Target, a YokE-like PH domain-containing protein from a Poribacteria bacterium: MAEFEYFPEHIRKTVLEHITPDEKIEMCFIAGSSISFSKDFVIITSKRVMVVDERTMGYLGKLYVNIKENVLIEDIESIKIYKSPINRLFRQASIGLKVDRYEYLINNGSAGEINKAVKLINEIRQKLVKN

Starting binder, a nanobody numbered sequentially along its chain: EVQLVESGGGLVQPGGSLRLSCAASGGTISNSIVGWFRQAPGKEREFVAAISPSDGSTAYADSVKGRFTISADNSKNTAYLQMNSLKPEDTAVYYCAKMENFFNADWGQGTLVTVSS

The site on the target spans strand residues Ile30 to Ser33, Phe37 to Lys39, Gln92 and Ser110, loop residues Ser34, Ile35 and Arg91, and helical residues Pro85, Ile86, Leu89 and Phe90. Nothing here is measured; every structure and outcome is a computed prediction.

## Candidate 1: position 102

Q: The starting binder has no reliable pose, so its CDR3 residue Phe102 has no defined contacts. Is F102Q predicted to enhance affinity, reduce it or leave it unchanged?

A: To enhance it, so F102Q becomes the running best. Gln102 rests against the target's Gln92, hydrogen-bonds to it, and makes a backbone-to-backbone hydrogen bond with Ser34. These polar links may help settle CDR3 in this version of the binder.

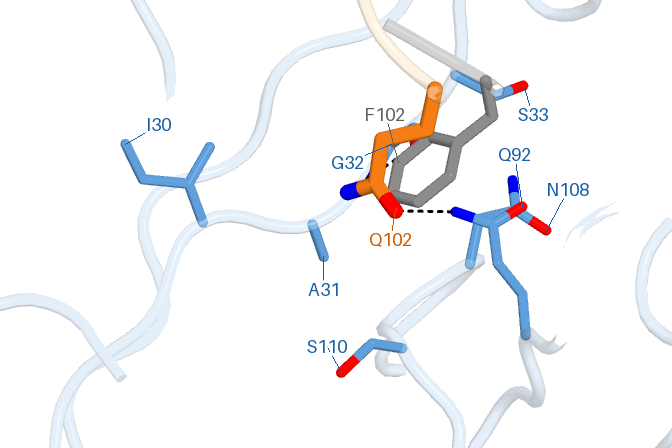
F102Q, with the old side chain in gray, the new one in orange and target residues, including Gly32, Ser33 and Gln92, in blue. Each close-up shows one of several predicted models, with close polar atoms joined by dashes; the description keeps to bonds found in a majority of the models.

## Candidate 2: position 57

Q: Ser57 in CDR2 only grazes the target's Leu89. What consequence does S57D have for predicted binding?

A: Essentially none, and the running best stands. Asp57 lies against Leu89 and forms a salt bridge with the target's Arg88, which also hydrogen-bonds to the backbone of binder Thr58. An exposed charge pair may do little more than repay the cost of displacing water.

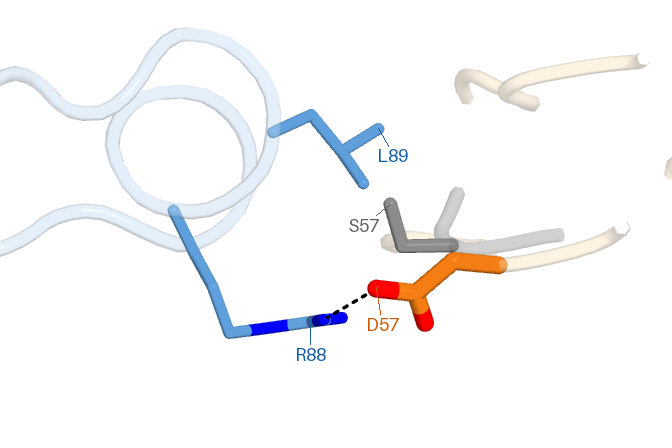
S57D beside the target's Arg88 and Leu89.

## Candidate 3: positions 51 and 57

Q: Ile51 and Ser57 in CDR2 both brush the target's Leu89. Does modelled binding get better or worse with I51L+S57P?

A: Worse, most likely, and no dependable pose emerges. Proline restricts the backbone and leucine branches differently from isoleucine, so either could distort CDR2.

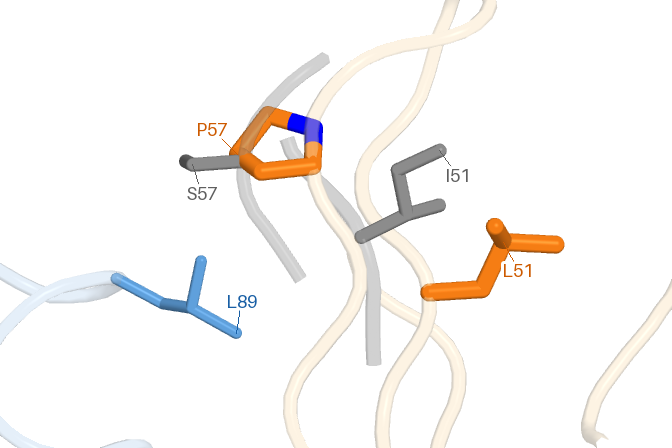
I51L+S57P near the target's Leu89.

## Candidate 4: positions 52, 102 and 103

Q: Ser52 in CDR2 grazes the target's Leu89. In CDR3, Gln102 bonds to Ser34 and Gln92, while Phe103 covers Ile30, Ala31, Gly32 and Lys39. How is S52A+Q102D+F103I categorised?

A: As affinity-reducing in the prediction, with the pose left uncertain. Isoleucine may cover the strand surface less well than a flat ring, but the three edits cannot be separated.

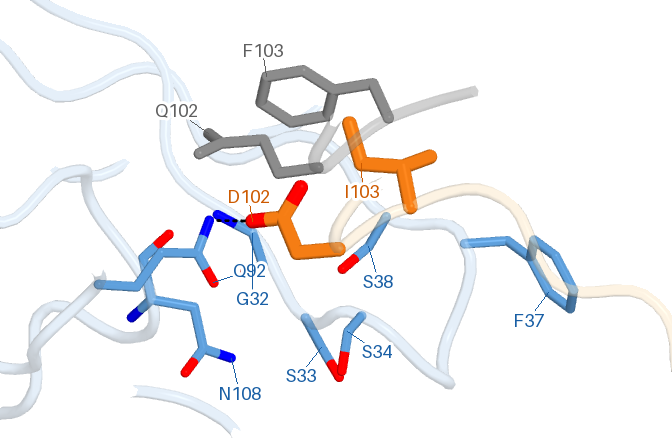
Q102D+F103I with target residues including Gly32, Ser34 and Gln92.

## Candidate 5: positions 33, 57 and 105

Q: Ile33 in CDR1 sits against the target's Leu89 and Phe90. Ser57 lightly touches Leu89, and Ala105 in CDR3 lightly touches Ser34. What does I33E+S57F+A105V do to binding?

A: Predicted binding becomes far weaker, and the binder cannot be placed reliably. A carboxylate facing two hydrophobic side chains is a plausible cause, though the bulk added at 57 and 105 could also matter.

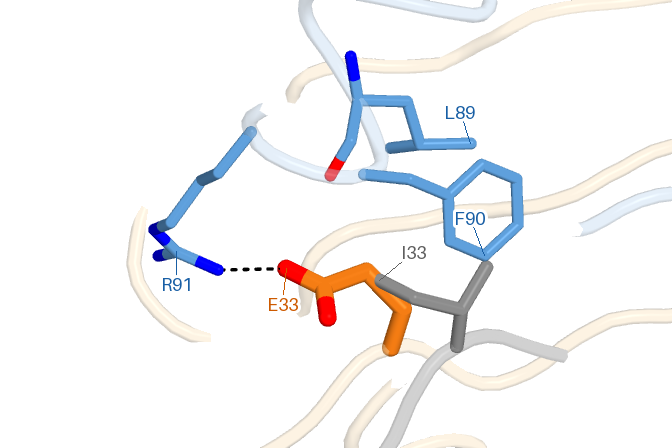
I33E beside the target's Leu89, Phe90 and Arg91.

## Candidate 6: positions 50, 58 and 102

Q: Ala50 and Thr58 in CDR2 skim the target's Leu89, and Gln102 bonds to Ser34 and Gln92. Is binding expected to be better or worse with A50I+T58W+Q102N?

A: Worse, most likely, again without a clear pose. The larger residues may crowd CDR2, or the shorter asparagine may fall short of the target's Gln92.

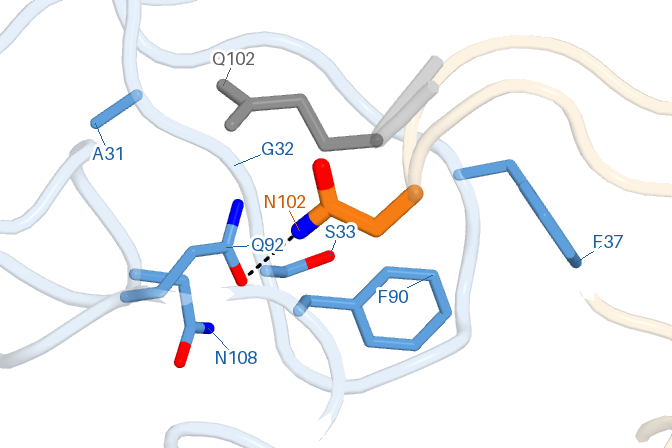
Q102N with target residues including Gly32, Ser33 and Gln92.

## Candidate 7: positions 57, 99 and 102

Q: Ser57 grazes the target's Leu89, Met99 in CDR3 leans on Ile35 and Phe90, and Gln102 bonds to Ser34 and Gln92. Which category fits S57D+M99W+Q102F?

A: Strongly affinity-enhancing, as predicted, and all three edits enter the running best. Trp99 packs against the target's Phe37 and Phe90 and hydrogen-bonds to the Ser34 backbone. The restored Phe102 rests on Gln92 and Ser110, while Asp57 only skims Leu89. Tryptophan plausibly suits this spot because it offers both a broad aromatic face and a hydrogen-bond donor, though this candidate does not isolate its effect.

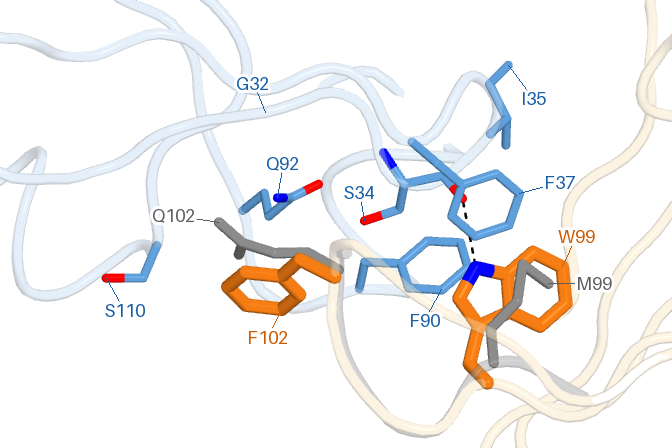
M99W+Q102F with target residues including Ser34, Phe37, Phe90 and Gln92.

## Candidate 8: position 104

Q: Asn104 in CDR3 makes only glancing contact with the target's Phe37. What consequence does N104T have?

A: Predicted binding is about unchanged, so the edit is not kept. Thr104 touches that ring just as lightly, suggesting that either small polar side chain serves here.

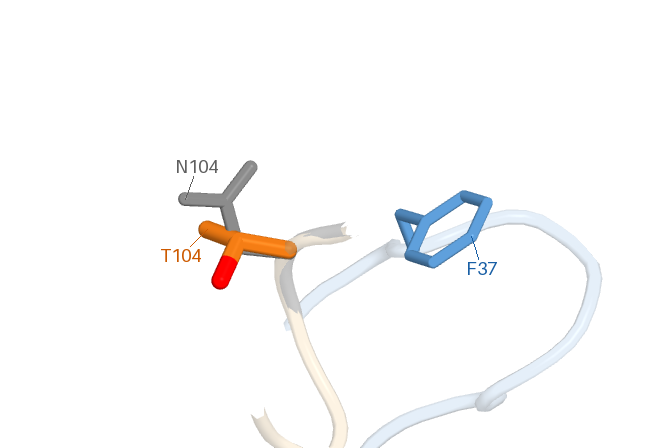
N104T near the target's Phe37.

## Candidate 9: positions 50 and 103

Q: Ala50 brushes the target's Leu89, and Phe103 covers Ile30, Ala31, Gly32 and Lys39. Does A50S+F103Y make modelled binding better or worse?

A: Much worse, most likely, and no trustworthy pose remains. Each edit adds a hydroxyl near largely nonpolar surface, where burial without a hydrogen-bond partner would be costly. Either could be responsible.

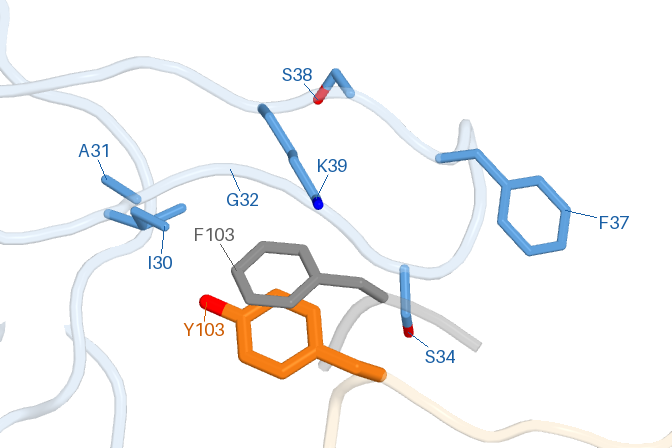
A50S is not drawn; F103Y appears with target residues including Ile30, Ala31, Gly32 and Lys39.

## Candidate 10: position 52

Q: Ser52 lies at the edge of the target's Leu89. Is S52D affinity-enhancing, affinity-reducing or neutral?

A: Strongly affinity-reducing, by prediction. Asp52 finds no lasting partner. Binder Asp57 gains contact with Leu89 and a salt bridge to Arg88, which also bonds to the Thr58 backbone. However, binder Phe37, Phe47 and Ala59 lose their packing on the target's Phe37, Ile35 and Ile86, respectively. Another negative charge near binder Asp55 and Asp57 may rearrange CDR2, trading hydrophobic contact for less useful polar links.

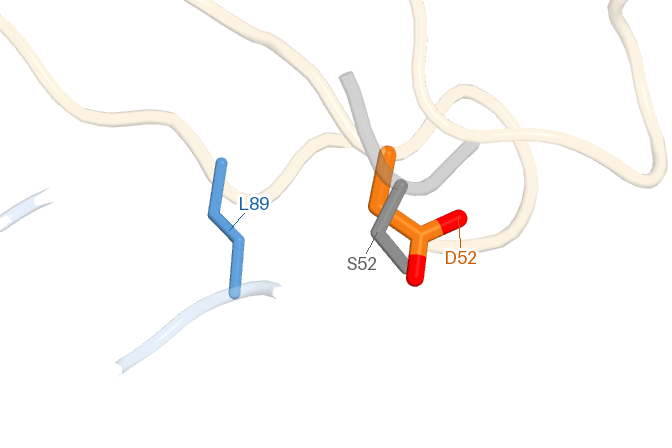
S52D near the target's Leu89.

## Candidate 11: positions 33, 102 and 103

Q: Ile33 meets the target's Leu89 and Phe90, Phe102 rests on Gln92 and Ser110, and Phe103 covers Ile30 to Gly32 and Lys39. What follows from I33L+F102D+F103W?

A: Computed binding becomes weaker. Leu33 keeps the same partners, and Asp102 exchanges packing for hydrogen bonds with Ser34 and Gln92. Trp103 retains Ile30 and Lys39 but loses Ala31 and Gly32. Reduced packing by CDR3 may explain the decline, though no single edit can be blamed.

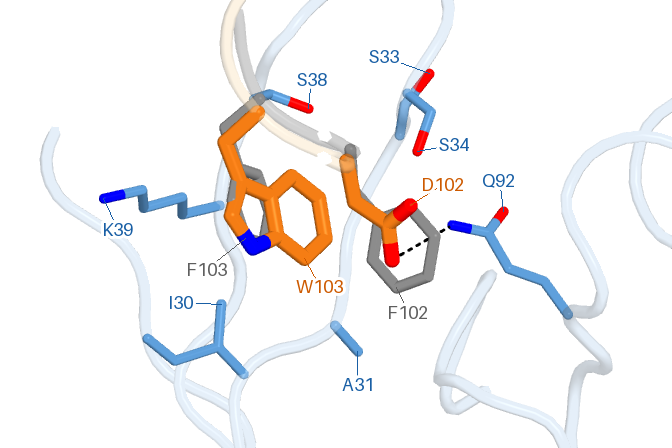
F102D+F103W with target residues including Ile30, Ser34, Lys39 and Gln92.

## Candidate 12: position 99

Q: Trp99 packs against the target's Phe37 and Phe90 and bonds to the Ser34 backbone. Is predicted binding better or worse with W99F?

A: Worse, most likely. Phe99 contacts Ile35 and Phe90, with no hydrogen bond, and the pose shifts. Binder Phe37 moves from the target's Phe37 to Ile86, while binder Phe47 and Ala59 lose Ile35 and Ile86. Asp57 gains Leu89 and a salt bridge to Arg88, which does not compensate. This lone edit suggests that tryptophan's size and ring NH help hold the binder's orientation.

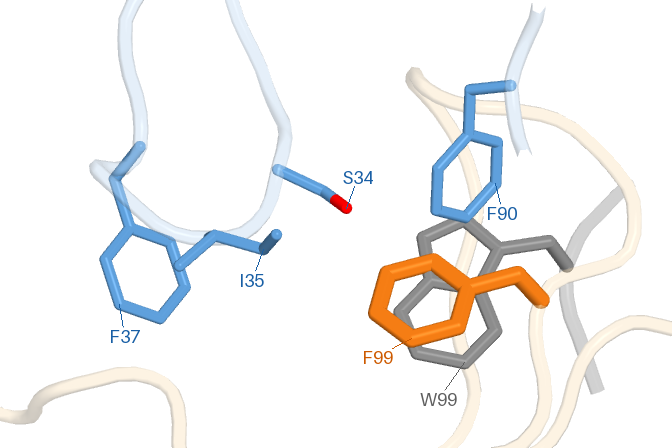
W99F among the target's Ser34, Ile35, Phe37 and Phe90.

## Candidate 13: positions 51, 59 and 103

Q: In CDR2, Ile51 grazes the target's Leu89 and Ala59 nestles against Ile86 and Leu89. Phe103 covers Ile30 to Gly32 and Lys39. How is I51Y+A59V+F103W categorised?

A: As strongly affinity-reducing in the model. Tyr51 still only grazes Leu89, Val59 adds Pro85, and Trp103 keeps the same partners, but the Phe37 rings of binder and target separate. The contacts hardly explain so large a drop; three bulkier side chains may prevent close seating.

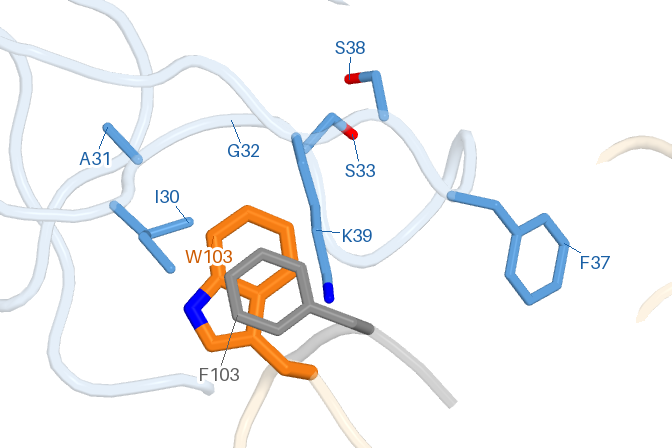
F103W with target residues including Ile30, Ala31, Gly32 and Lys39.

## Candidate 14: positions 99 and 103

Q: Trp99 engages the target's Ser34, Phe37 and Phe90, and Phe103 covers Ile30 to Gly32 and Lys39. What consequence does W99Y+F103A have?

A: Binding is predicted to become far weaker, with no credible pose. Tyrosine places its donor differently from tryptophan, and alanine removes a whole ring, so both hydrophobic contact points are probably compromised.

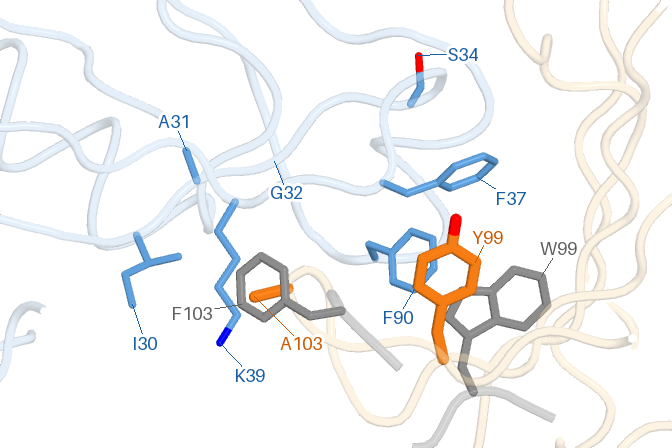
W99Y+F103A with target residues including Ile30, Ser34, Phe37 and Phe90.

## Candidate 15: positions 100 and 104

Q: Glu100 in CDR3 has no consistent contact with the target, and Asn104 skims the target's Phe37. Does modelled binding get better or worse with E100R+N104T?

A: Better, most likely, and both edits join the running best. Arg100 has no steady partner either, and Thr104 still skims the ring, but the backbone of binder Phe102 gains a hydrogen bond to Ser34. Since N104T alone is about neutral, E100R or the pairing probably matters. Direct contacts do not explain why; a subtle change in CDR3 shape is possible.

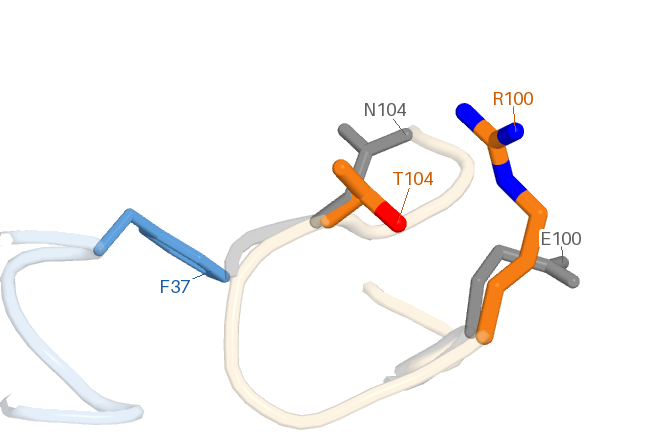
E100R+N104T near the target's Phe37.

## Candidate 16: positions 33, 55 and 57

Q: Ile33 meets the target's Leu89 and Phe90. In CDR2, Asp55 forms a salt bridge with Arg91, and Asp57 grazes Leu89. Which category fits I33F+D55Y+D57I?

A: Affinity-reducing, according to the prediction. Phe33 keeps both partners, Ile57 packs against Leu89, and binder Phe102 gains Phe90, but Tyr55 merely brushes Arg91. The lost salt bridge may outweigh the added packing, though it is not tested alone.

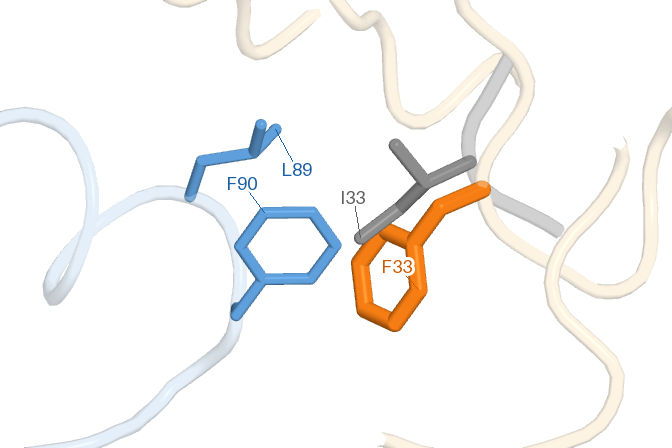
I33F beside the target's Leu89 and Phe90.

## What this target wants

The overall best is candidate 15, which differs from the start by S57D+M99W+E100R+N104T. Its predicted binding is far better than the start's, with moderate confidence in the interface.

Its sequence: EVQLVESGGGLVQPGGSLRLSCAASGGTISNSIVGWFRQAPGKEREFVAAISPSDGDTAYADSVKGRFTISADNSKNTAYLQMNSLKPEDTAVYYCAKWRNFFTADWGQGTLVTVSS

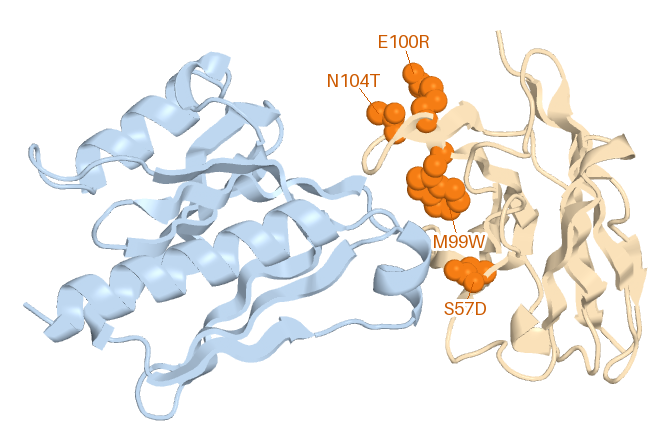
The final complex, with the target pale blue, the binder pale orange and side chains that differ from the start as orange spheres.

The predictions favor an aromatic CDR3. Trp99 has the clearest support, packing against the target's Phe37 and Phe90 while bonding to the Ser34 backbone. Phe102 rests on Gln92 and Ser110, and Phe103 covers Ile30 to Gly32, Ser38 and Lys39. Every candidate replacing Phe103 fares worse, although each carries other edits. Arg100 with Thr104 appears to help indirectly.

Around this core, the favored design keeps hydrophobic contacts: Ile33 on the target's Leu89 and Phe90, and small Ala59 on Ile86 and Leu89. Binder framework residues Phe37 and Phe47 cover the target's Ile35, with Phe47 also reaching Ile86. Binder Phe37, Ala105 and Trp107 surround the target's Phe37, and acidic Asp55 pairs with Arg91.

The predictions argue against a smaller ring at 99 or aspartate at 52 and, less certainly, against charge at 33 or extra bulk in CDR2. A salt bridge to the target's Arg88 brings no predicted gain in any candidate that forms it, so preserving the hydrophobic fit comes first.